# Side-chain choices for a minibinder against an HxlR-type helix-turn-helix protein

This site asks a binder to cover a broad, mostly helical surface where aliphatic and aromatic side chains lie beside charged ones. Burying the hydrophobic groups can favor binding, but any polar group buried with them needs a partner. The target is an HTH hxlR-type domain-containing protein from Ktedonobacterales, possibly one domain of a longer chain.

Target sequence: METGELFRKIAGSDVWSTRCPSRRLLDLIADKWTMLVIVALADGPRHYSQLKRDVSGISHKMLSQTLQRLEKQCFVTRTVYPTVPPRVEYALTALAQTLLPTLCALIEWAQTHAVEFPMLEEEAK

Starting binder, 67 residues forming two helices: SRERRIKETFLAIQEGMEQFLQAIIREIEAASDEGDEEANRGLDFLRRYLDKVQESIADVREMLANL

Co-folded model of the target and the binder:
Amino acid sequence: METGELFRKIAGSDVWSTRCPSRRLLDLIADKWTMLVIVALADGPRHYSQLKRDVSGISHKMLSQTLQRLEKQCFVTRTVYPTVPPRVEYALTALAQTLLPTLCALIEWAQTHAVEFPMLEEEAK
Amino acid sequence: SRERRIKETFLAIQEGMEQFLQAIIREIEAASDEGDEEANRGLDFLRRYLDKVQESIADVREMLANL
């Protein structure tokens, strides 16, 4: 199915509803802090302090809010280790792990189709 | 550094999303009439989502430039 045909079908559906799972996912990953945290967790679990350093510039409040949202949406699991001080570890769920290949495919699609859409080939330097 | 790699990976993803959204918007605009209410609703959503994606790209590019 060609891209324009696909989106014409989607535009005629209820996908734009805030109750639609696809819309909720798109809204979730549109946030820069959400996507930066997901990328930071892509290659394995991280402690809270590691995430705070990995996503430099994020406040404690924003990181906590972002992790809470991701946990609520079943994208992240939170594990507390009874060390001194206690260590909290975050990891992508198996469900969230299935999203990563889709994101890679998007990158590959854009690279492959850049020549068909010359305006999309502008240099970023 | 790991901070840099995370931001570069983010940009690759979001720039791909930007290109995808731009292509879809063009296809819908070319194939639809001004009176197509469902297409217009879809375009409004896609344009607003594109704006958010472009803002995130600009923000993270600035962060990366300051590393």

All structures and binding effects described here come from computation, and none is a laboratory measurement. Each trial is compared with the baseline, the best design up to that point. Substitutions are always in the binder.

## Trial 1: Arg2→Tyr + Met17→Thr

Both positions lie in helix 1. Arg2 forms salt bridges with the target's Asp43 and Asp54 and a hydrogen bond to its Ala40 backbone, while Met17 rests against target Leu106. Predicted affinity decreases sharply. No reliable bound structure emerges, so new contacts cannot be described. Losing the charge pairing or shortening the hydrophobic side chain could each be responsible.

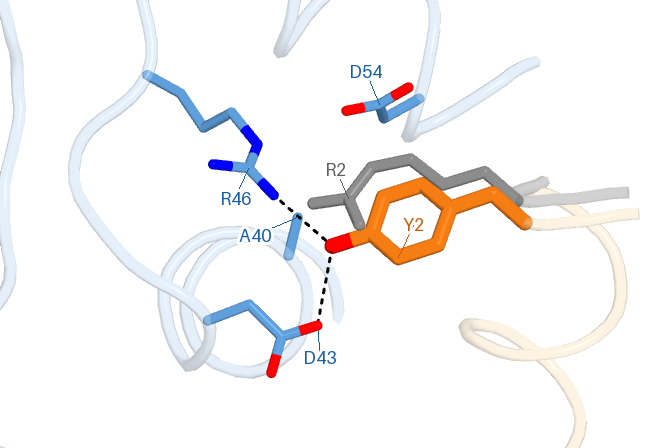
Arg2→Tyr beside target Ala40, Asp43, Arg46 and Asp54, with the old side chain gray, the new one orange and target residues blue. Here and below, any dashes link polar atoms that lie close in one sampled model; some don't hold up in repeat predictions, and the text doesn't count them.

## Trial 2: Lys7→Met + Leu46→Ala

Lys7 in helix 1 hydrogen-bonds to target Ser56, and Leu46 in helix 2 touches target Trp16. The pair scores above the baseline and is carried forward.

Met7 only grazes target Leu36 and Ser56, and Ala46 still reaches Trp16. Elsewhere, binder Gln14 gains a hydrogen bond to the target's Ile29 backbone, binder Met17 meets Ile29, and binder Tyr49 switches its hydrogen bond from the target's Leu26 backbone to Asp27. The benefit may come from this reseating of the helices.

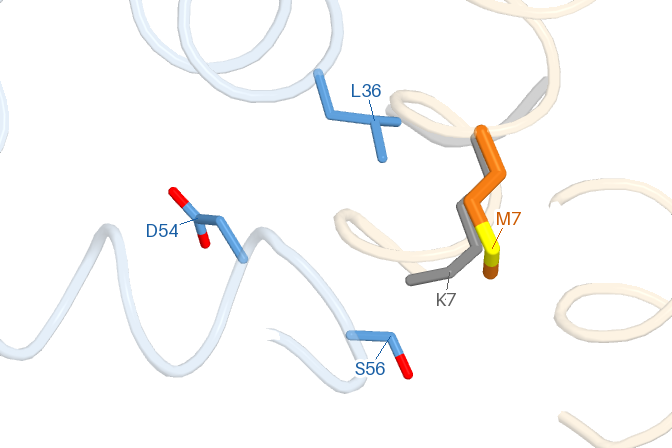
Lys7→Met with target Leu36, Asp54 and Ser56.

## Trial 3: Gly42→Phe

Gly42, in helix 2, makes only marginal contact with target Trp16. The substitution is predicted to be severely damaging, and the complex can no longer be modelled with confidence. A plausible explanation is that the helix passes too close to its neighbors here to admit a ring.

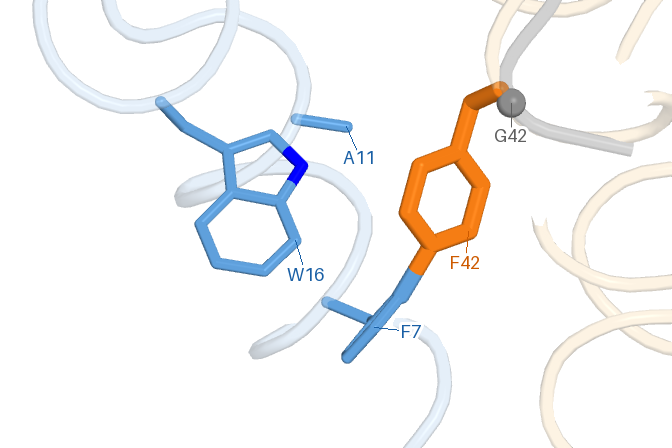
Gly42→Phe with target Phe7, Ala11 and Trp16.

## Trial 4: Gly16→Ala + Ile28→Val

In helix 1, Gly16 lies just at the edge of contact with target Leu106, Trp109 and Ala110, and Ile28 meets target Ala11. Predicted affinity increases, and both substitutions join the baseline.

Ala16 now sits against target Leu106 and Ile107, while Val28 retains Ala11. The added methyl plausibly fills a small gap, and alanine favors a helix more than glycine does, but its contribution cannot be separated from that of Val28.

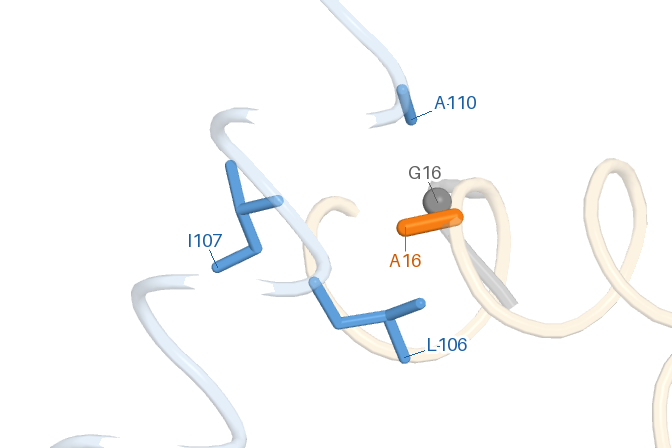
Gly16→Ala with target Leu106, Ile107 and Ala110.

## Trial 5: Phe45→Ile

Phe45 in helix 2 leans on target Trp16. Isoleucine comes out ahead in the prediction and is kept. It touches the same tryptophan, so the contacts do not explain the gain. A smaller aliphatic group may simply fit beside the indole more comfortably.

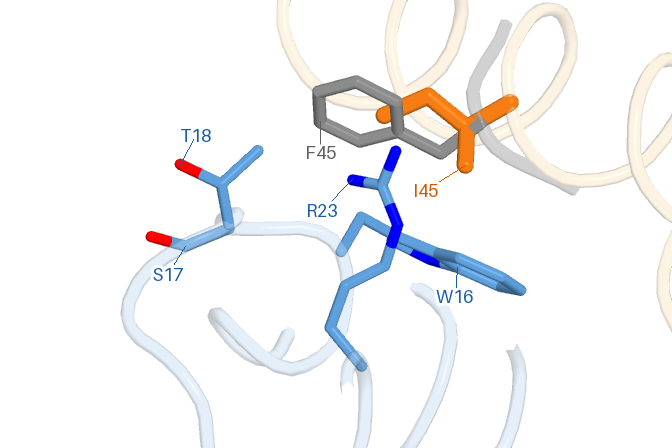
Phe45→Ile with target Trp16, Ser17, Thr18 and Arg23.

## Trial 6: Ile13→Tyr

Ile13 projects from helix 1 into a hydrophobic patch formed by target Met35, Leu103 and Ile107. The variant scores far below the baseline. Tyr13 keeps Leu103 and Ile107 but exchanges Met35 for Val39, and binder Phe20 loses target Ile10. The long, polar-tipped ring probably fits this patch poorly and displaces the helix.

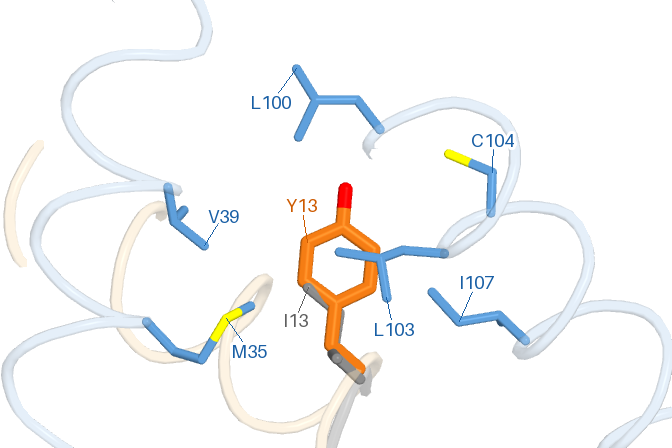
Ile13→Tyr with target Met35, Val39, Leu100, Leu103, Cys104 and Ile107.

## Trial 7: Ile24→Ala + Ile45→Phe

Ile24 in helix 1 covers target Phe7 and Ile10, and Ile45 touches target Trp16. Together the substitutions are predicted to be damaging. Ala24 reaches only Phe7, while Phe45 adds target Arg23 to its Trp16 contact. Shortening position 24 may cost hydrophobic burial, but undoing trial 5 could account for the decline by itself.

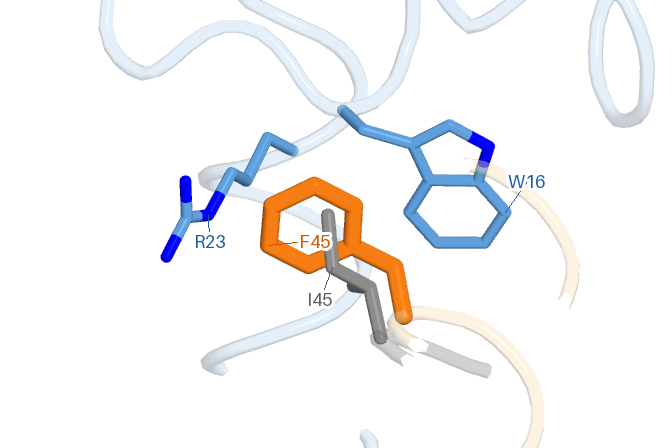
Ile45→Phe with target Trp16 and Arg23.

## Trial 8: Ala23→Gln + Tyr49→Phe

Ala23 in helix 1 touches target Phe7 and Phe117. Tyr49 in helix 2 spans target Trp16, Arg23, Leu26, Asp27 and Ala30, hydrogen-bonding to Arg23 and Asp27. This design falls behind in the prediction.

Phe49 retains only Leu26, Gln23 turns to target Trp109, and binder Phe20 loses target Phe7 and Ile10. The tyrosine hydroxyl likely helps position its ring, although a larger, polar residue at 23 could also disturb the fit.

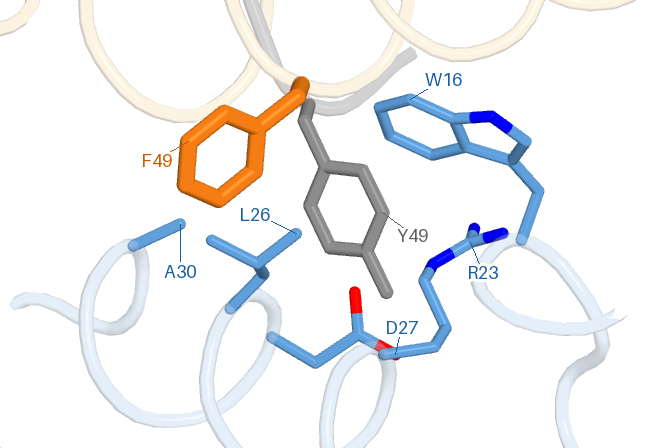
Tyr49→Phe with target Trp16, Arg23, Leu26, Asp27 and Ala30.

## Trial 9: Met7→Lys + Ile45→Phe

Met7 brushes target Leu36 and Ser56, and Ile45 rests on target Trp16. With both starting residues restored, predicted affinity decreases. Lys7 recovers its hydrogen bond to Ser56, and Phe45 reaches target Arg23 as well as Trp16. The result agrees with the preference for Ile45 seen in trial 5 and leaves the separate effect of position 7 unresolved.

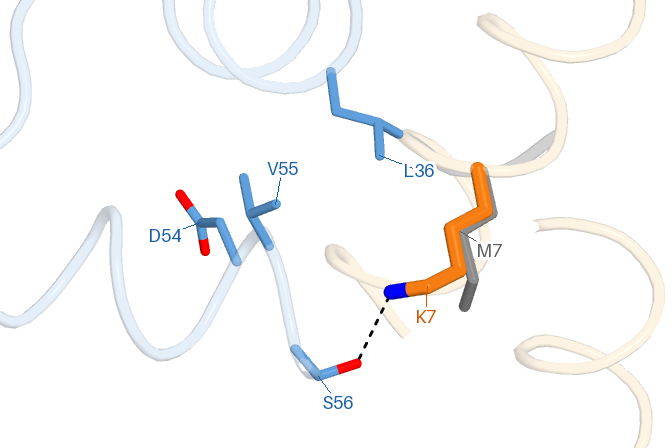
Met7→Lys with target Leu36, Asp54, Val55 and Ser56.

## Trial 10: Ala12→Glu + Glu34→Pro

Ala12 in helix 1 touches target Ile107, while Glu34, in the connecting loop, has no consistent target partner. The pair is predicted to be tolerated, with no clear gain, and the baseline stands. Glu12 maintains the Ile107 contact, perhaps through its methylenes with the charge facing solvent. Pro34 likewise has no lasting contact with the target.

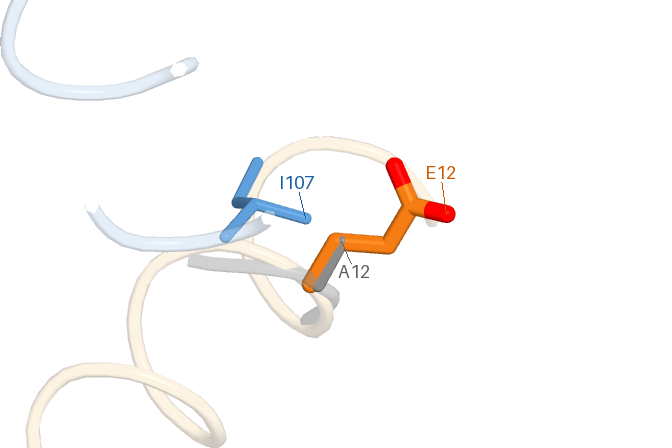
Ala12→Glu with target Ile107.

## Trial 11: Ile6→Val

Ile6, early in helix 1, lies against target Val39, Ala40 and Asp54. The variant scores about level with the baseline and is not adopted. Val6 gives up Asp54 but holds Val39 and Ala40, which suggests that the hydrophobic contacts are the more useful ones here.

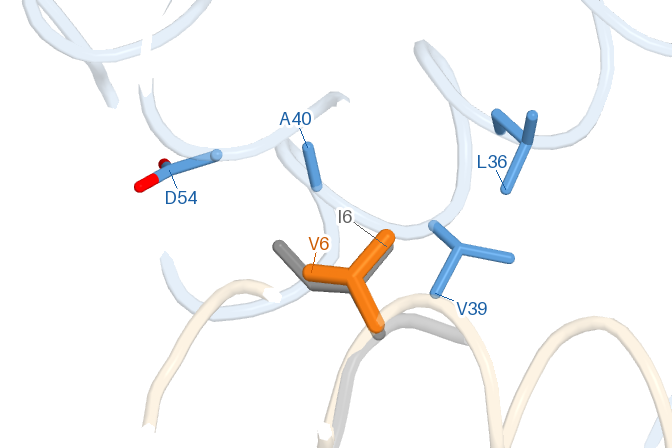
Ile6→Val with target Leu36, Val39, Ala40 and Asp54.

## Trial 12: Phe10→Tyr + Arg61→His

Phe10 in helix 1 nestles among target Lys32, Met35 and Leu36, whereas Arg61 in helix 2 has no stable target contact. The prediction puts this pair behind the baseline.

Tyr10 keeps the same neighbors and His61 stays off the interface, but binder Gln14 loses its backbone hydrogen bond and binder Val53 loses target Ala30. An unpartnered hydroxyl in a hydrophobic setting is a possible cause, though His61 could also affect the helix.

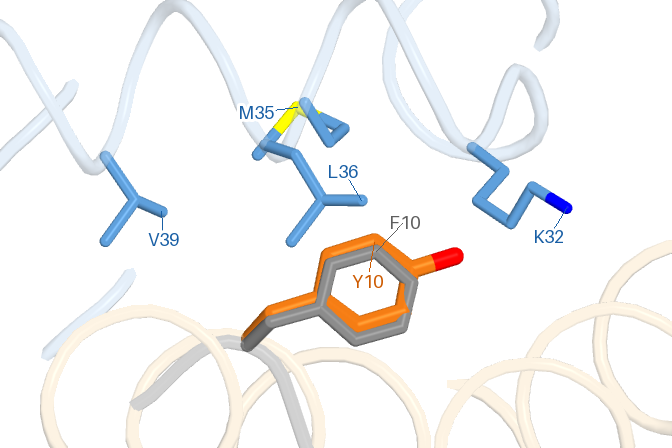
Phe10→Tyr with target Lys32, Met35, Leu36 and Val39.

## Trial 13: Gln19→Leu

Gln19 in helix 1 skims target Trp109, Ala110 and Ala114. Predicted affinity is essentially unchanged, so glutamine stays. Leu19 makes fuller contact with these residues and adds target Phe117, while binder Phe20 loses target Ile10. The effects may cancel, or this rim may contribute little.

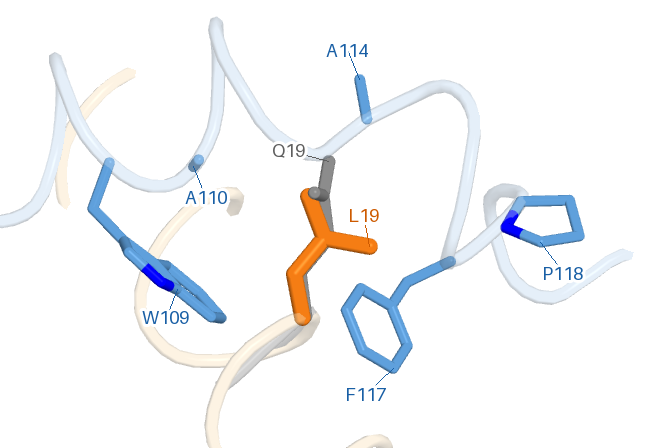
Gln19→Leu with target Trp109, Ala110, Ala114, Phe117 and Pro118.

## Trial 14: Glu3→Arg + Ala16→Ile

In helix 1, Glu3 lies against target Asp54, and Ala16 against target Leu106 and Ile107. The combination scores below the baseline.

Arg3 touches target Arg53, Asp54 and Ser56 without forming a salt bridge, and Ile16 adds target Ala110. However, binder Met17 loses Leu106, and binder Phe20 loses target Phe7 and Ile10. Isoleucine may wedge the helix outward, although placing Arg3 near another arginine could also contribute.

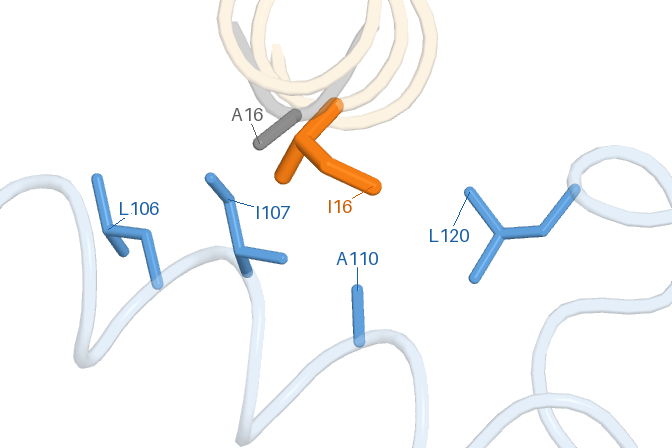
Ala16→Ile with target Leu106, Ile107, Ala110 and Leu120.

## Trial 15: Ala16→Glu

The methyl of Ala16 sits against target Leu106 and Ile107. With glutamate in its place, predicted affinity decreases steeply. Glu16 retains only Ile107, and binder Ala12, Ile13 and Met17 lose target Ile107, Met35 and Leu106, respectively. The carboxylate is probably both too large and too costly to desolvate here. Together with trials 4 and 14, this points to a small nonpolar space.

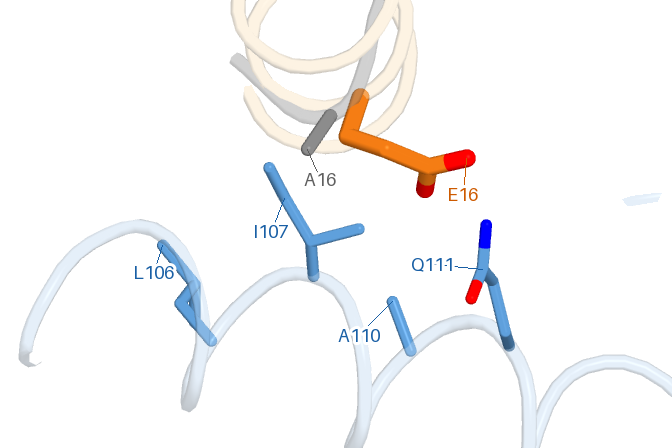
Ala16→Glu with target Leu106, Ile107, Ala110 and Gln111.

## Trial 16: Gln14→Tyr + Asp59→Trp

Gln14 in helix 1 hydrogen-bonds to the target's Ile29 backbone, and Asp59 in helix 2 forms a salt bridge with target Lys32. The aromatic pair comes out behind in the prediction.

Tyr14 hydrogen-bonds to the backbone of target Ile29, Ala30 and Asp31, and Trp59 covers target Lys32, Trp33 and Leu36. Yet the salt bridge is gone, binder Lys52 and Val53 leave Ala30, and binder Met17 leaves target Leu106. The rings seem to gain local contact at the expense of the wider fit.

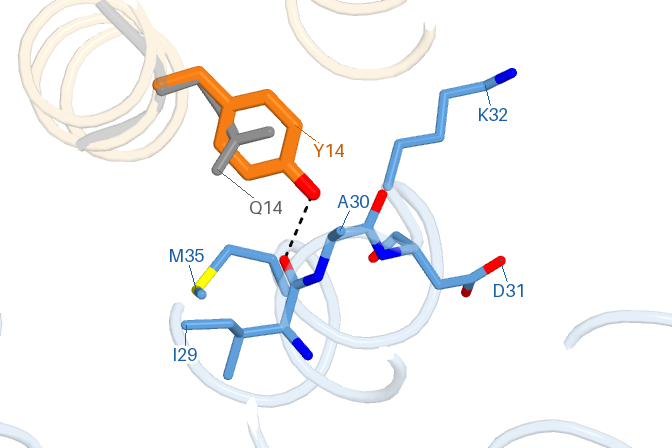
Gln14→Tyr with target Ile29, Ala30, Asp31, Lys32 and Met35.

## Trial 17: Arg61→Val + Met63→Tyr

Near the end of helix 2, Arg61 has no persistent target partner, and Met63 touches target Trp33 and Ser56. This pair is predicted to be strongly damaging.

Tyr63 hydrogen-bonds to Ser56 but loses Trp33, and binder Val60 loses target Lys32. Val61 makes no lasting target contact. A rigid ring may fit less well than flexible methionine, and valine may weaken the helix. Both trials that replace Arg61 decline, so that substitution cannot be assumed harmless.

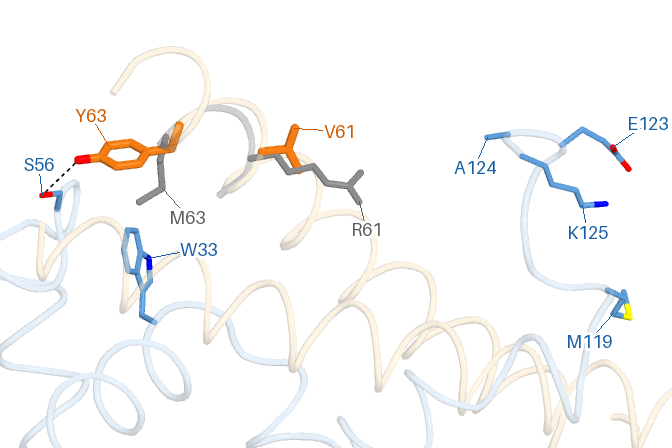
Met63→Tyr and Arg61→Val with target Trp33, Ser56, Met119, Glu123, Ala124 and Lys125.

## The resulting design

The best design overall is the baseline established in trial 5, carrying Lys7→Met + Gly16→Ala + Ile28→Val + Phe45→Ile + Leu46→Ala. It scores far above the starting binder, and its interface is modelled with confidence.

Final sequence: SRERRIMETFLAIQEAMEQFLQAIIREVEAASDEGDEEANRGLDIARRYLDKVQESIADVREMLANL

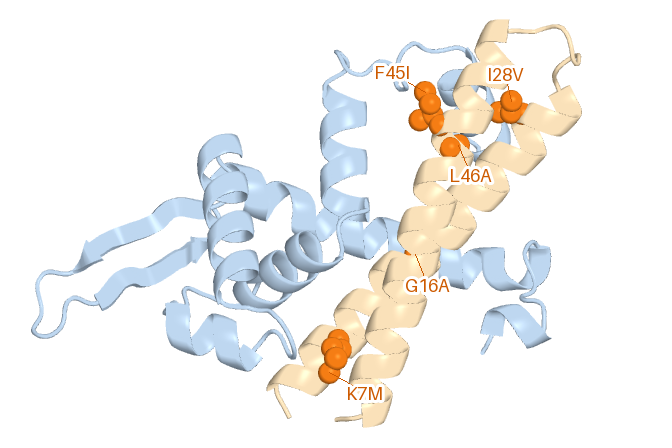
The final complex, with the target pale blue, the binder pale orange and side chains that differ from the start shown as orange spheres.

## What this target wants from a binder

The predictions favor a closely fitted hydrophobic face on helix 1. Binder Phe10 and Ile13 cover the surface around target Met35, Ala16 and Met17 meet target Leu106, and Phe20 and Ile24 engage target Phe7 and Ile10. Position 13 appears to need an aliphatic side chain and position 16 a small nonpolar one. On helix 2, facing target Trp16, the favored arrangement is Gly42, Ile45 and Ala46, with the preference for isoleucine over phenylalanine at 45 tested directly.

The best model also holds polar links from binder Arg2 to target Asp43 and Asp54, Gln14 to the Ile29 backbone, Tyr49 to Arg23 and Asp27, and Asp59 to Lys32. These are worth preserving, as is binder Met63 beside target Trp33, though the evidence comes from paired substitutions. Binder positions 6, 12, 19 and 34 accept the alternatives tried without predicted benefit.

Above all, the predictions argue against large rings at binder positions 13 and 42 and an acidic side chain at 16. They also favor judging a substitution by the whole interface, since added local contact often coincides with losses farther along the helices.